Designing a nanobody against a dirigent protein

The target is a dirigent protein, with this sequence: MHIFIQDEVGDANPTVWEVARSNITSTSPTSFGQVRVLDNLLTVGPDRNSQRVGRAQGLIAFADLQESTLTMNLNFVFTSGQYNGSTLCMLGRNPLGNQYRELAIVGGTGVF

The starting nanobody, numbered sequentially along the chain, is: QVQLQESGGGLVQAGGSLRLSCTASGRTSSIYVMGWFRQAPGKDREFVAAIKWSSGRTDNAGSVKGRFTISRDNAKNTVYLQMNSLKPEDTAVYYCAARFFFGSRREGDYQYWGQGTQVTVSS

The two are predicted to dock like this:
Amino acid sequence: MHIFIQDEVGDANPTVWEVARSNITSTSPTSFGQVRVLDNLLTVGPDRNSQRVGRAQGLIAFADLQESTLTMNLNFVFTSGQYNGSTLCMLGRNPLGNQYRELAIVGGTGVF
Amino acid sequence: QVQLQESGGGLVQAGGSLRLSCTASGRTSSIYVMGWFRQAPGKDREFVAAIKWSSGRTDNAGSVKGRFTISRDNAKNTVYLQMNSLKPEDTAVYYCAARFFFGSRREGDYQYWGQGTQVTVSS
Repeated sequence: MHIFIQDEVGDANPTVWEVARSNITSTSPTSFGQVRVLDNLLTVGPDRNSQRVGRAQGLIAFADLQESTLTMNLNFVFTSGQYNGSTLCMLGRNPLGNQYRELAIVGGTGVF
Repeated sequence: QVQLQESGGGLVQAGGSLRLSCTASGRTSSIYVMGWFRQAPGKDREFVAAIKWSSGRTDNAGSVKGRFTISRDNAKNTVYLQMNSLKPEDTAVYYCAARFFFGSRREGDYQYWGQGTQVTVSS
């Protein structure tokens, strides 16, 4: 299964919002302590106009003092297609400087 | 770490054009969005334009739509801002910025910043 989380480039109505920051976040080279919540479109292909299958919803936070690294908790909520009504839960560490990143699927509902 | 270096600023007459460049170096493989912000004297820094690195999809602030065009050259790790029909109100320091993951047009979502380049539009 391949799914794509679509991001907003600079939309006036953003789907990603900062909800908290530390007093050191502005001077931290790793943005340490910034927390964002997101509700982003899921599609079957990399093109934003490809078939919509659901939403990626949850939170991300910069949680590494040394490197730009996110802790991520996202639910993939399927609202159409063969997985409609099911969810996947992703929880993991995303070291943004690495070429390859793996994050765990730690659960699911419905057909998963 | 990513370093961003702007160039192309200067003095230009109203109605004229200018092209800004921003070259990224360091760990550039993780760049997700490149953007331009500007700050006029006594004002807050504001979003100008952004481009998604992989797809080339762009967004512009309403105040510059139709006059400014952001583009990229992935082989050179460079983003450009073509500024046409310049107005005195466009006078500002222009900053290049990089965002490494999902975010918005808000400056707090951009992790790396250039030192800025001055654009001055005379009437």

All structures and changes in binding described here come from a computer model that assesses predicted interfaces, and none is measured.

Is predicted binding to the target lower or higher after the binder swaps S104→D and Y110→P? Much lower. In the parent, meaning the best design so far, CDR3 residue S104 rests against target P14, while Y110 grazes target V9. The variant cannot be placed reliably on the target. Aspartate may be unwelcome at this spot, or proline may distort the loop, but the trial cannot separate the two.

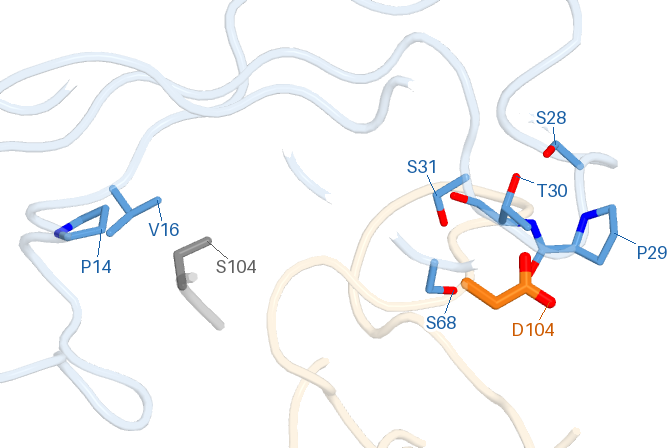
S104→D overlaid on the parent's pose near target P14 and V16, with the old side chain gray, the new one orange and target residues blue. Only one of the repeated predictions is pictured each time, with dashes for its possible hydrogen bonds; the text follows the consensus of the predictions, so the two can differ.

Judge the F100→G variant: does predicted binding drop? No, it holds steady. The CDR3 ring lies against target L96, whereas glycine only skims target D7 and L96. Other contacts come and go: binder F101, for example, leaves target I60 and meets target R101. Such adjustments may make up for the missing ring. The parent keeps F100.

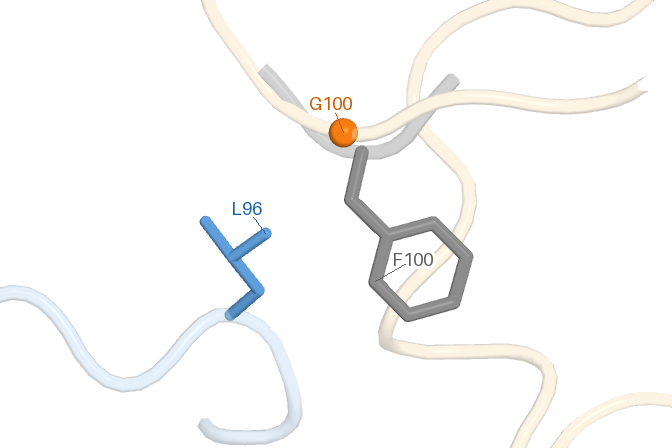
Binder F100→G beside target L96.

What happens to modelled affinity when T58→I is introduced into the binder? It stays about level. This CDR2 threonine only brushes target V9, and isoleucine finds no lasting contact. The extra hydrophobic surface probably has nothing to cover, and the swap is not kept.

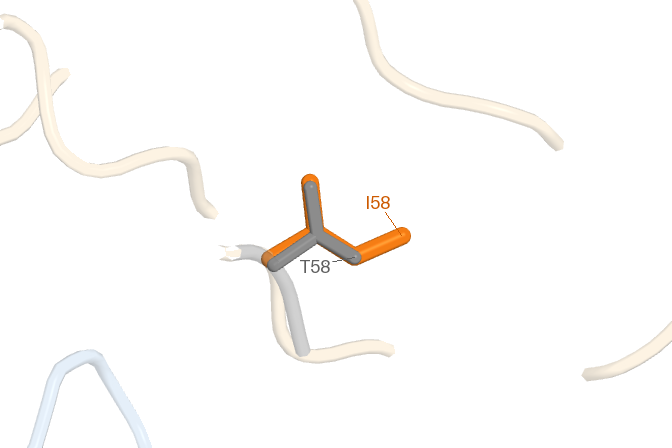
Binder T58→I, with no target residue near enough to draw.

Is the variant with F102→V and G108→S predicted to strengthen or weaken binding? It is predicted to weaken it. In the parent's CDR3, F102 nestles against target I5, D7 and L38 and makes a backbone hydrogen bond to target R36, while the backbone of G108 bonds to target Q34. The variant has no dependable pose. Valine may be too short to replace the ring, though serine could share the blame. Neither swap is kept.

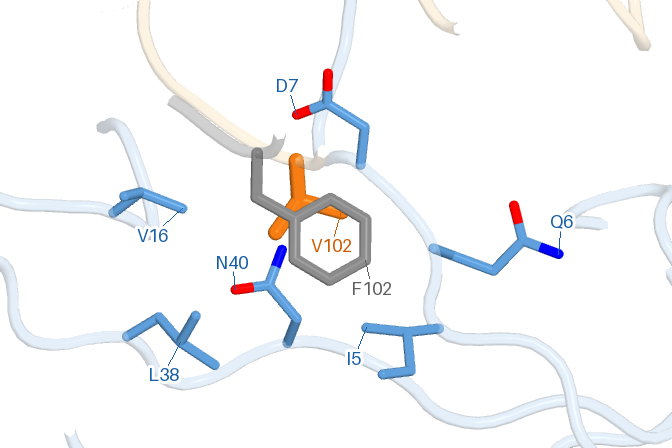
Binder F102→V among target I5, D7, V16 and L38.

Compared with the parent, does the R106→W version have improved predicted binding? No, it declines, and the parent stands. The CDR3 arginine lies against target W17, a pairing in which positive charge can interact favorably with an aromatic face. Tryptophan is uncharged and more rigid, so it may fit less well, but its placement is too uncertain to tell.

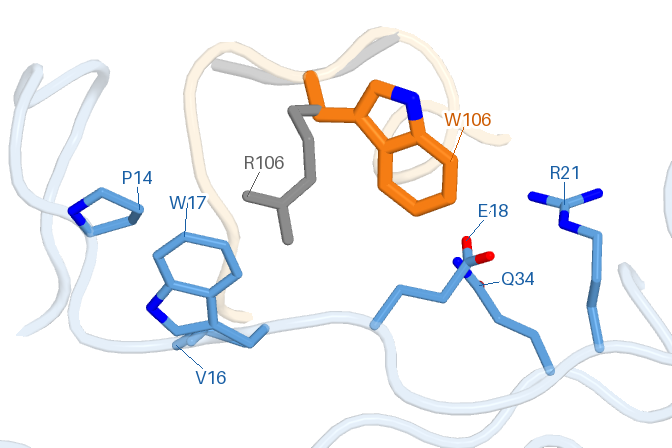
Binder R106→W overlaid on the parent's pose near target P14, W17 and E18.

Is expected binding lower or higher after R99→N in the binder? Far lower. R99, in CDR3, forms a salt bridge with target D7 and hydrogen bonds to the backbone of target E8 and V9. Asparagine is neutral and much shorter, so it probably cannot sustain this network. The model finds no convincing arrangement for the variant, and arginine stays.

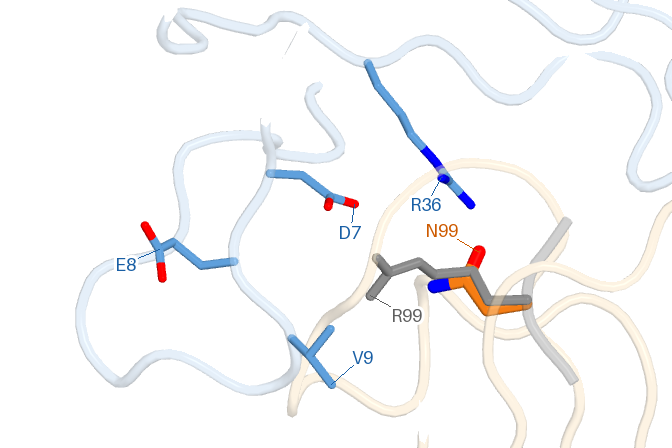
Binder R99→N with target D7, E8, V9 and R36.

Judge the D59→S variant: does computed binding drop? No, it climbs. Both residues at this CDR2 position sit against target V9 and G10, but the hydrogen bond moves from the backbone of target D11 to that of G10. Removing a negative charge near the acidic target D11 is a plausible reason for the gain. Elsewhere, binder A50 meets target V9 and the backbone of binder G108 bonds to target R21, while binder F100 and Q111 ease away from target L96 and F62, respectively. This variant becomes the parent.

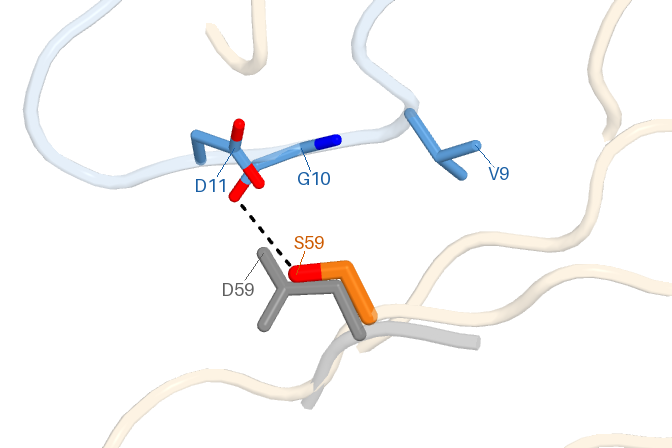
Binder D59→S beside target V9, G10 and D11.

What happens to predicted affinity when Q111→D is introduced? It holds steady. The CDR3 glutamine has only glancing contact with target S31, Q34, R36 and F62, whereas aspartate hydrogen bonds to target S31. The cost of drawing a charged group away from water may cancel the benefit of that bond. The parent keeps Q111.

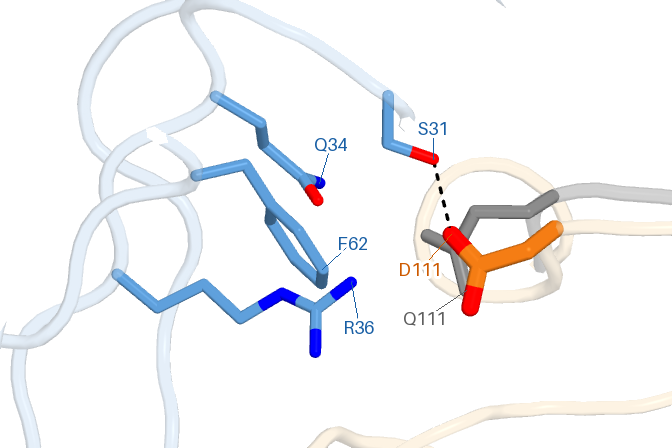
Binder Q111→D with target S31, Q34, R36 and F62.

Is the I51→V variant predicted to strengthen or weaken binding? Neither; predicted binding stays about the same. Isoleucine and valine both just reach target V9 from CDR2, so trimming a carbon appears to change little at the interface. The swap is set aside.

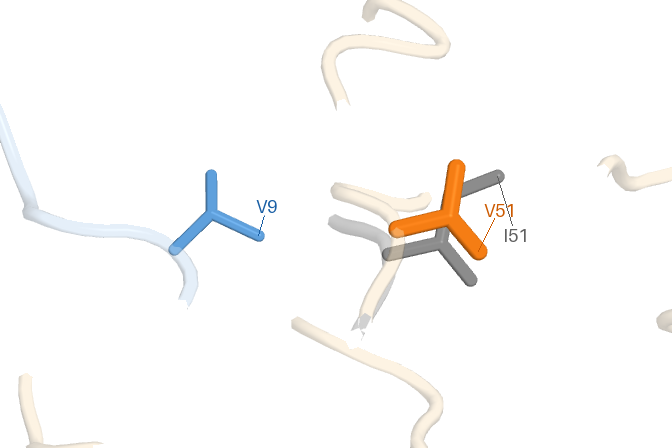
Binder I51→V near target V9.

Against the parent, does the Y112→H version show improved binding in the model? No, it is on a par. At the end of CDR3, tyrosine hydrogen bonds to the backbone of target P29, which the shorter histidine merely grazes. That bond seems to contribute little, perhaps because water can replace it. Tyrosine remains.

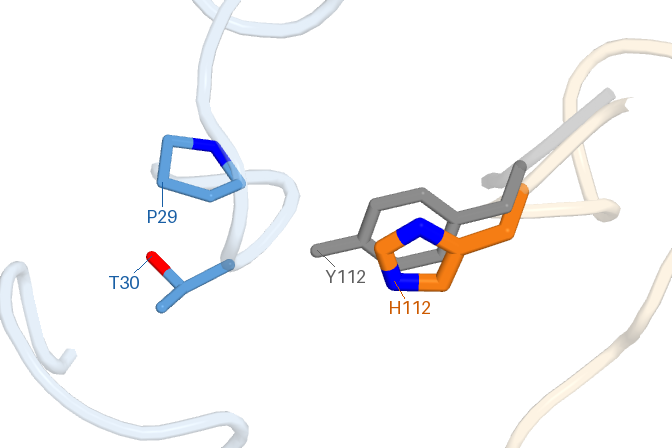
Binder Y112→H next to target P29 and T30.

Is predicted binding lower or higher after K52→R and S59→K in CDR2? Neither; it is essentially the same. Binder K52 hardly reaches target D7 and V9, but arginine forms a salt bridge with D7. Lysine at binder position 59 stays against target V9 and G10, trading serine's hydrogen bond for a salt bridge with target D11. Hydrogen bonds also appear elsewhere, while binder Y32 loosens from target D7. Salt bridges often add little once lost hydration and flexibility are paid for, which may apply here. The parent is unchanged.

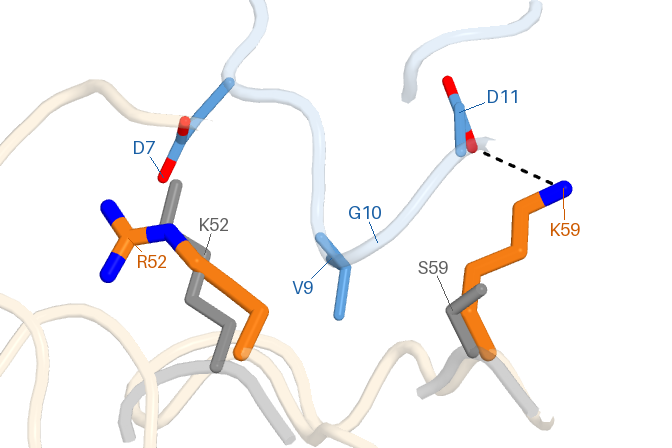
Binder K52→R and S59→K with target D7, V9, G10 and D11.

Judge the F101→A variant: does modelled binding drop? No, it climbs. This CDR3 phenylalanine covers a hydrophobic patch of target I60, L70, M72 and L96, of which alanine retains only L70. The neighboring binder F102 now reaches target M72, and binder Y32 slips from target D7. The contacts alone do not explain the gain, though removing one bulky ring may let the next settle better. A101 is carried forward.

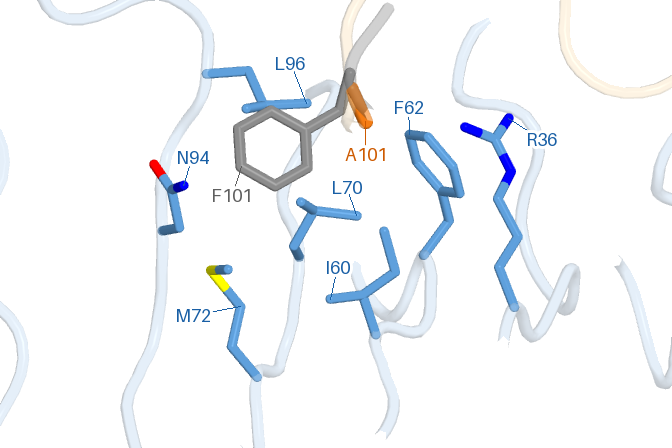
Binder F101→A facing target I60, F62, L70, M72 and L96.

What happens to expected affinity when G103→H is introduced? It falls sharply. This CDR3 glycine lies in light contact with target D7, E8, V16 and R36, and with histidine there is no trustworthy pose. There may be no room for a ring among those residues, or the loop may need a backbone shape that glycine adopts most easily. Glycine stays.

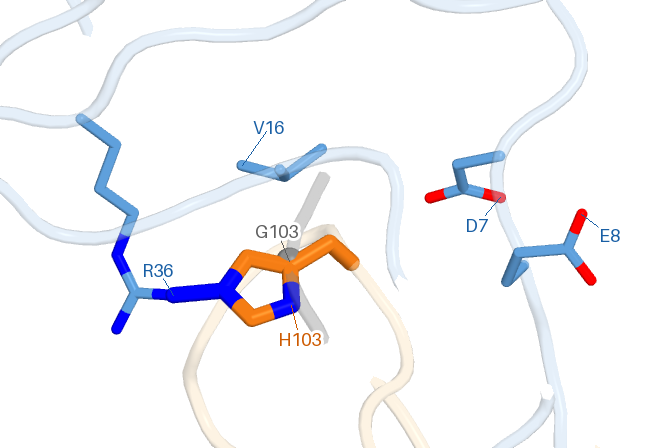
Binder G103→H amid target D7, E8, V16 and R36.

Is the R105→K variant predicted to strengthen or weaken binding? Neither; the prediction hardly moves. The CDR3 arginine lies along target G10 and A12 and bonds to the G10 backbone, while lysine only leans on G10. Binder R57 gains a salt bridge with target D11 and binder S104 a hydrogen bond to target E8, but binder D109 loses some contact with target Q34 and R36. These shifts may balance out. The parent keeps R105.

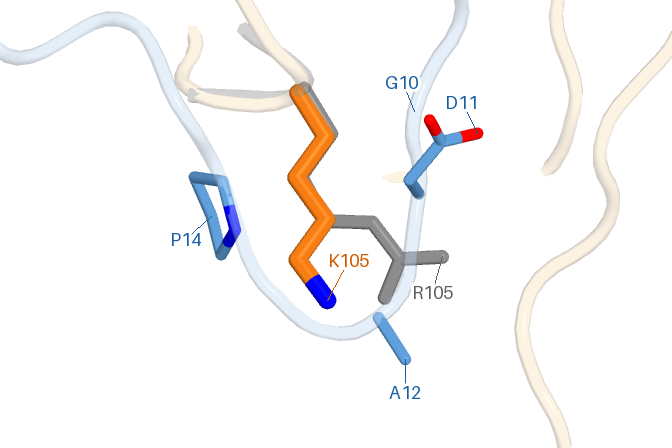
Binder R105→K alongside target G10, D11, A12 and P14.

Compared with the parent, does the version with S30→W and Y32→H have improved predicted binding? Yes, it improves. In the parent's CDR1, S30 touches target L96 and bonds to the backbone of L96 and G97. Tryptophan instead spreads over target T30, E67 and S68. Binder Y32 only skims its surroundings, whereas histidine sits against target L96 and bonds to its backbone. Binder Q1, R105 and R106 also gain contact with target P29, D11 and P14, respectively. Histidine seems to take over serine's role while tryptophan covers new surface, but neither is tested alone. Both pass into the parent.

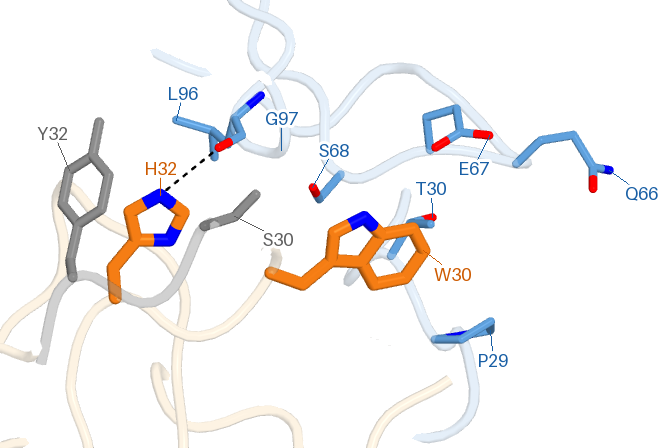
Binder S30→W and Y32→H with target T30, E67, S68, L96 and G97.

Is computed binding lower or higher after G108→E and D109→M in CDR3? Higher. Binder D109 has a salt bridge with target R36 and a hydrogen bond to target Q34, but sits near the negative target E18. Methionine gives up those bonds, lies across target V16, W17, E18 and R36, and bonds to R36 through its backbone. At binder position 108, the backbone hydrogen bond moves from target R21 to Q34, and glutamate rests against target E18 despite their like charges. Binder S104 also gains contact with target E8 and V16. Since an acid remains near target E18, broader packing seems a likelier explanation than charge relief alone. The credit belongs to the pair, and both swaps are kept.

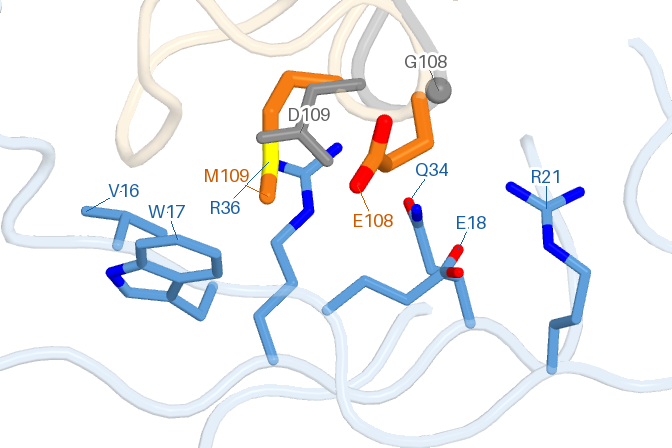
Binder G108→E and D109→M with target V16, W17, E18, R21, Q34 and R36.

The best design overall carries S30→W, Y32→H, D59→S, F101→A, G108→E and D109→M. It has a confidently modelled interface and is predicted to bind far better than the starting nanobody.

Its sequence is: QVQLQESGGGLVQAGGSLRLSCTASGRTSWIHVMGWFRQAPGKDREFVAAIKWSSGRTSNAGSVKGRFTISRDNAKNTVYLQMNSLKPEDTAVYYCAARFAFGSRREEMYQYWGQGTQVTVSS

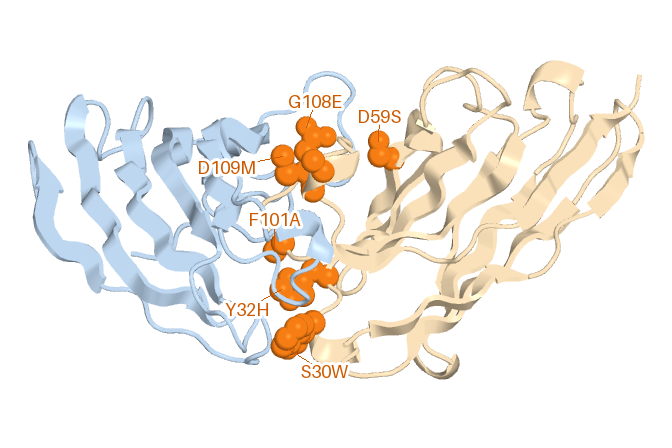
The final complex, with the target pale blue, the binder pale orange and side chains that differ from the start as orange spheres.

The predictions favor a binder whose CDR3 carries most of the interface. Arginine at 99 bonds to the backbone of the target's acidic loop, and arginine at 106 lies against target W17. Phenylalanine at 102 covers target L38, L70, M72 and L96, flanked by a small alanine at 101 and glycine at 103. Glutamate at 108 and methionine at 109 are favored together along the target's strands. Outside CDR3, the model prefers serine to aspartate at 59, and a broad tryptophan at 30 paired with a hydrogen-bonding histidine at 32.

The predictions argue against a short neutral residue at binder position 99, bulk at 103 and tryptophan at 106, and against the pairs S104→D with Y110→P and F102→V with G108→S. Binder positions 51, 58, 100, 105, 111 and 112 tolerate the swaps tried without benefiting, and extra salt bridges from CDR2 bring no clear predicted gain.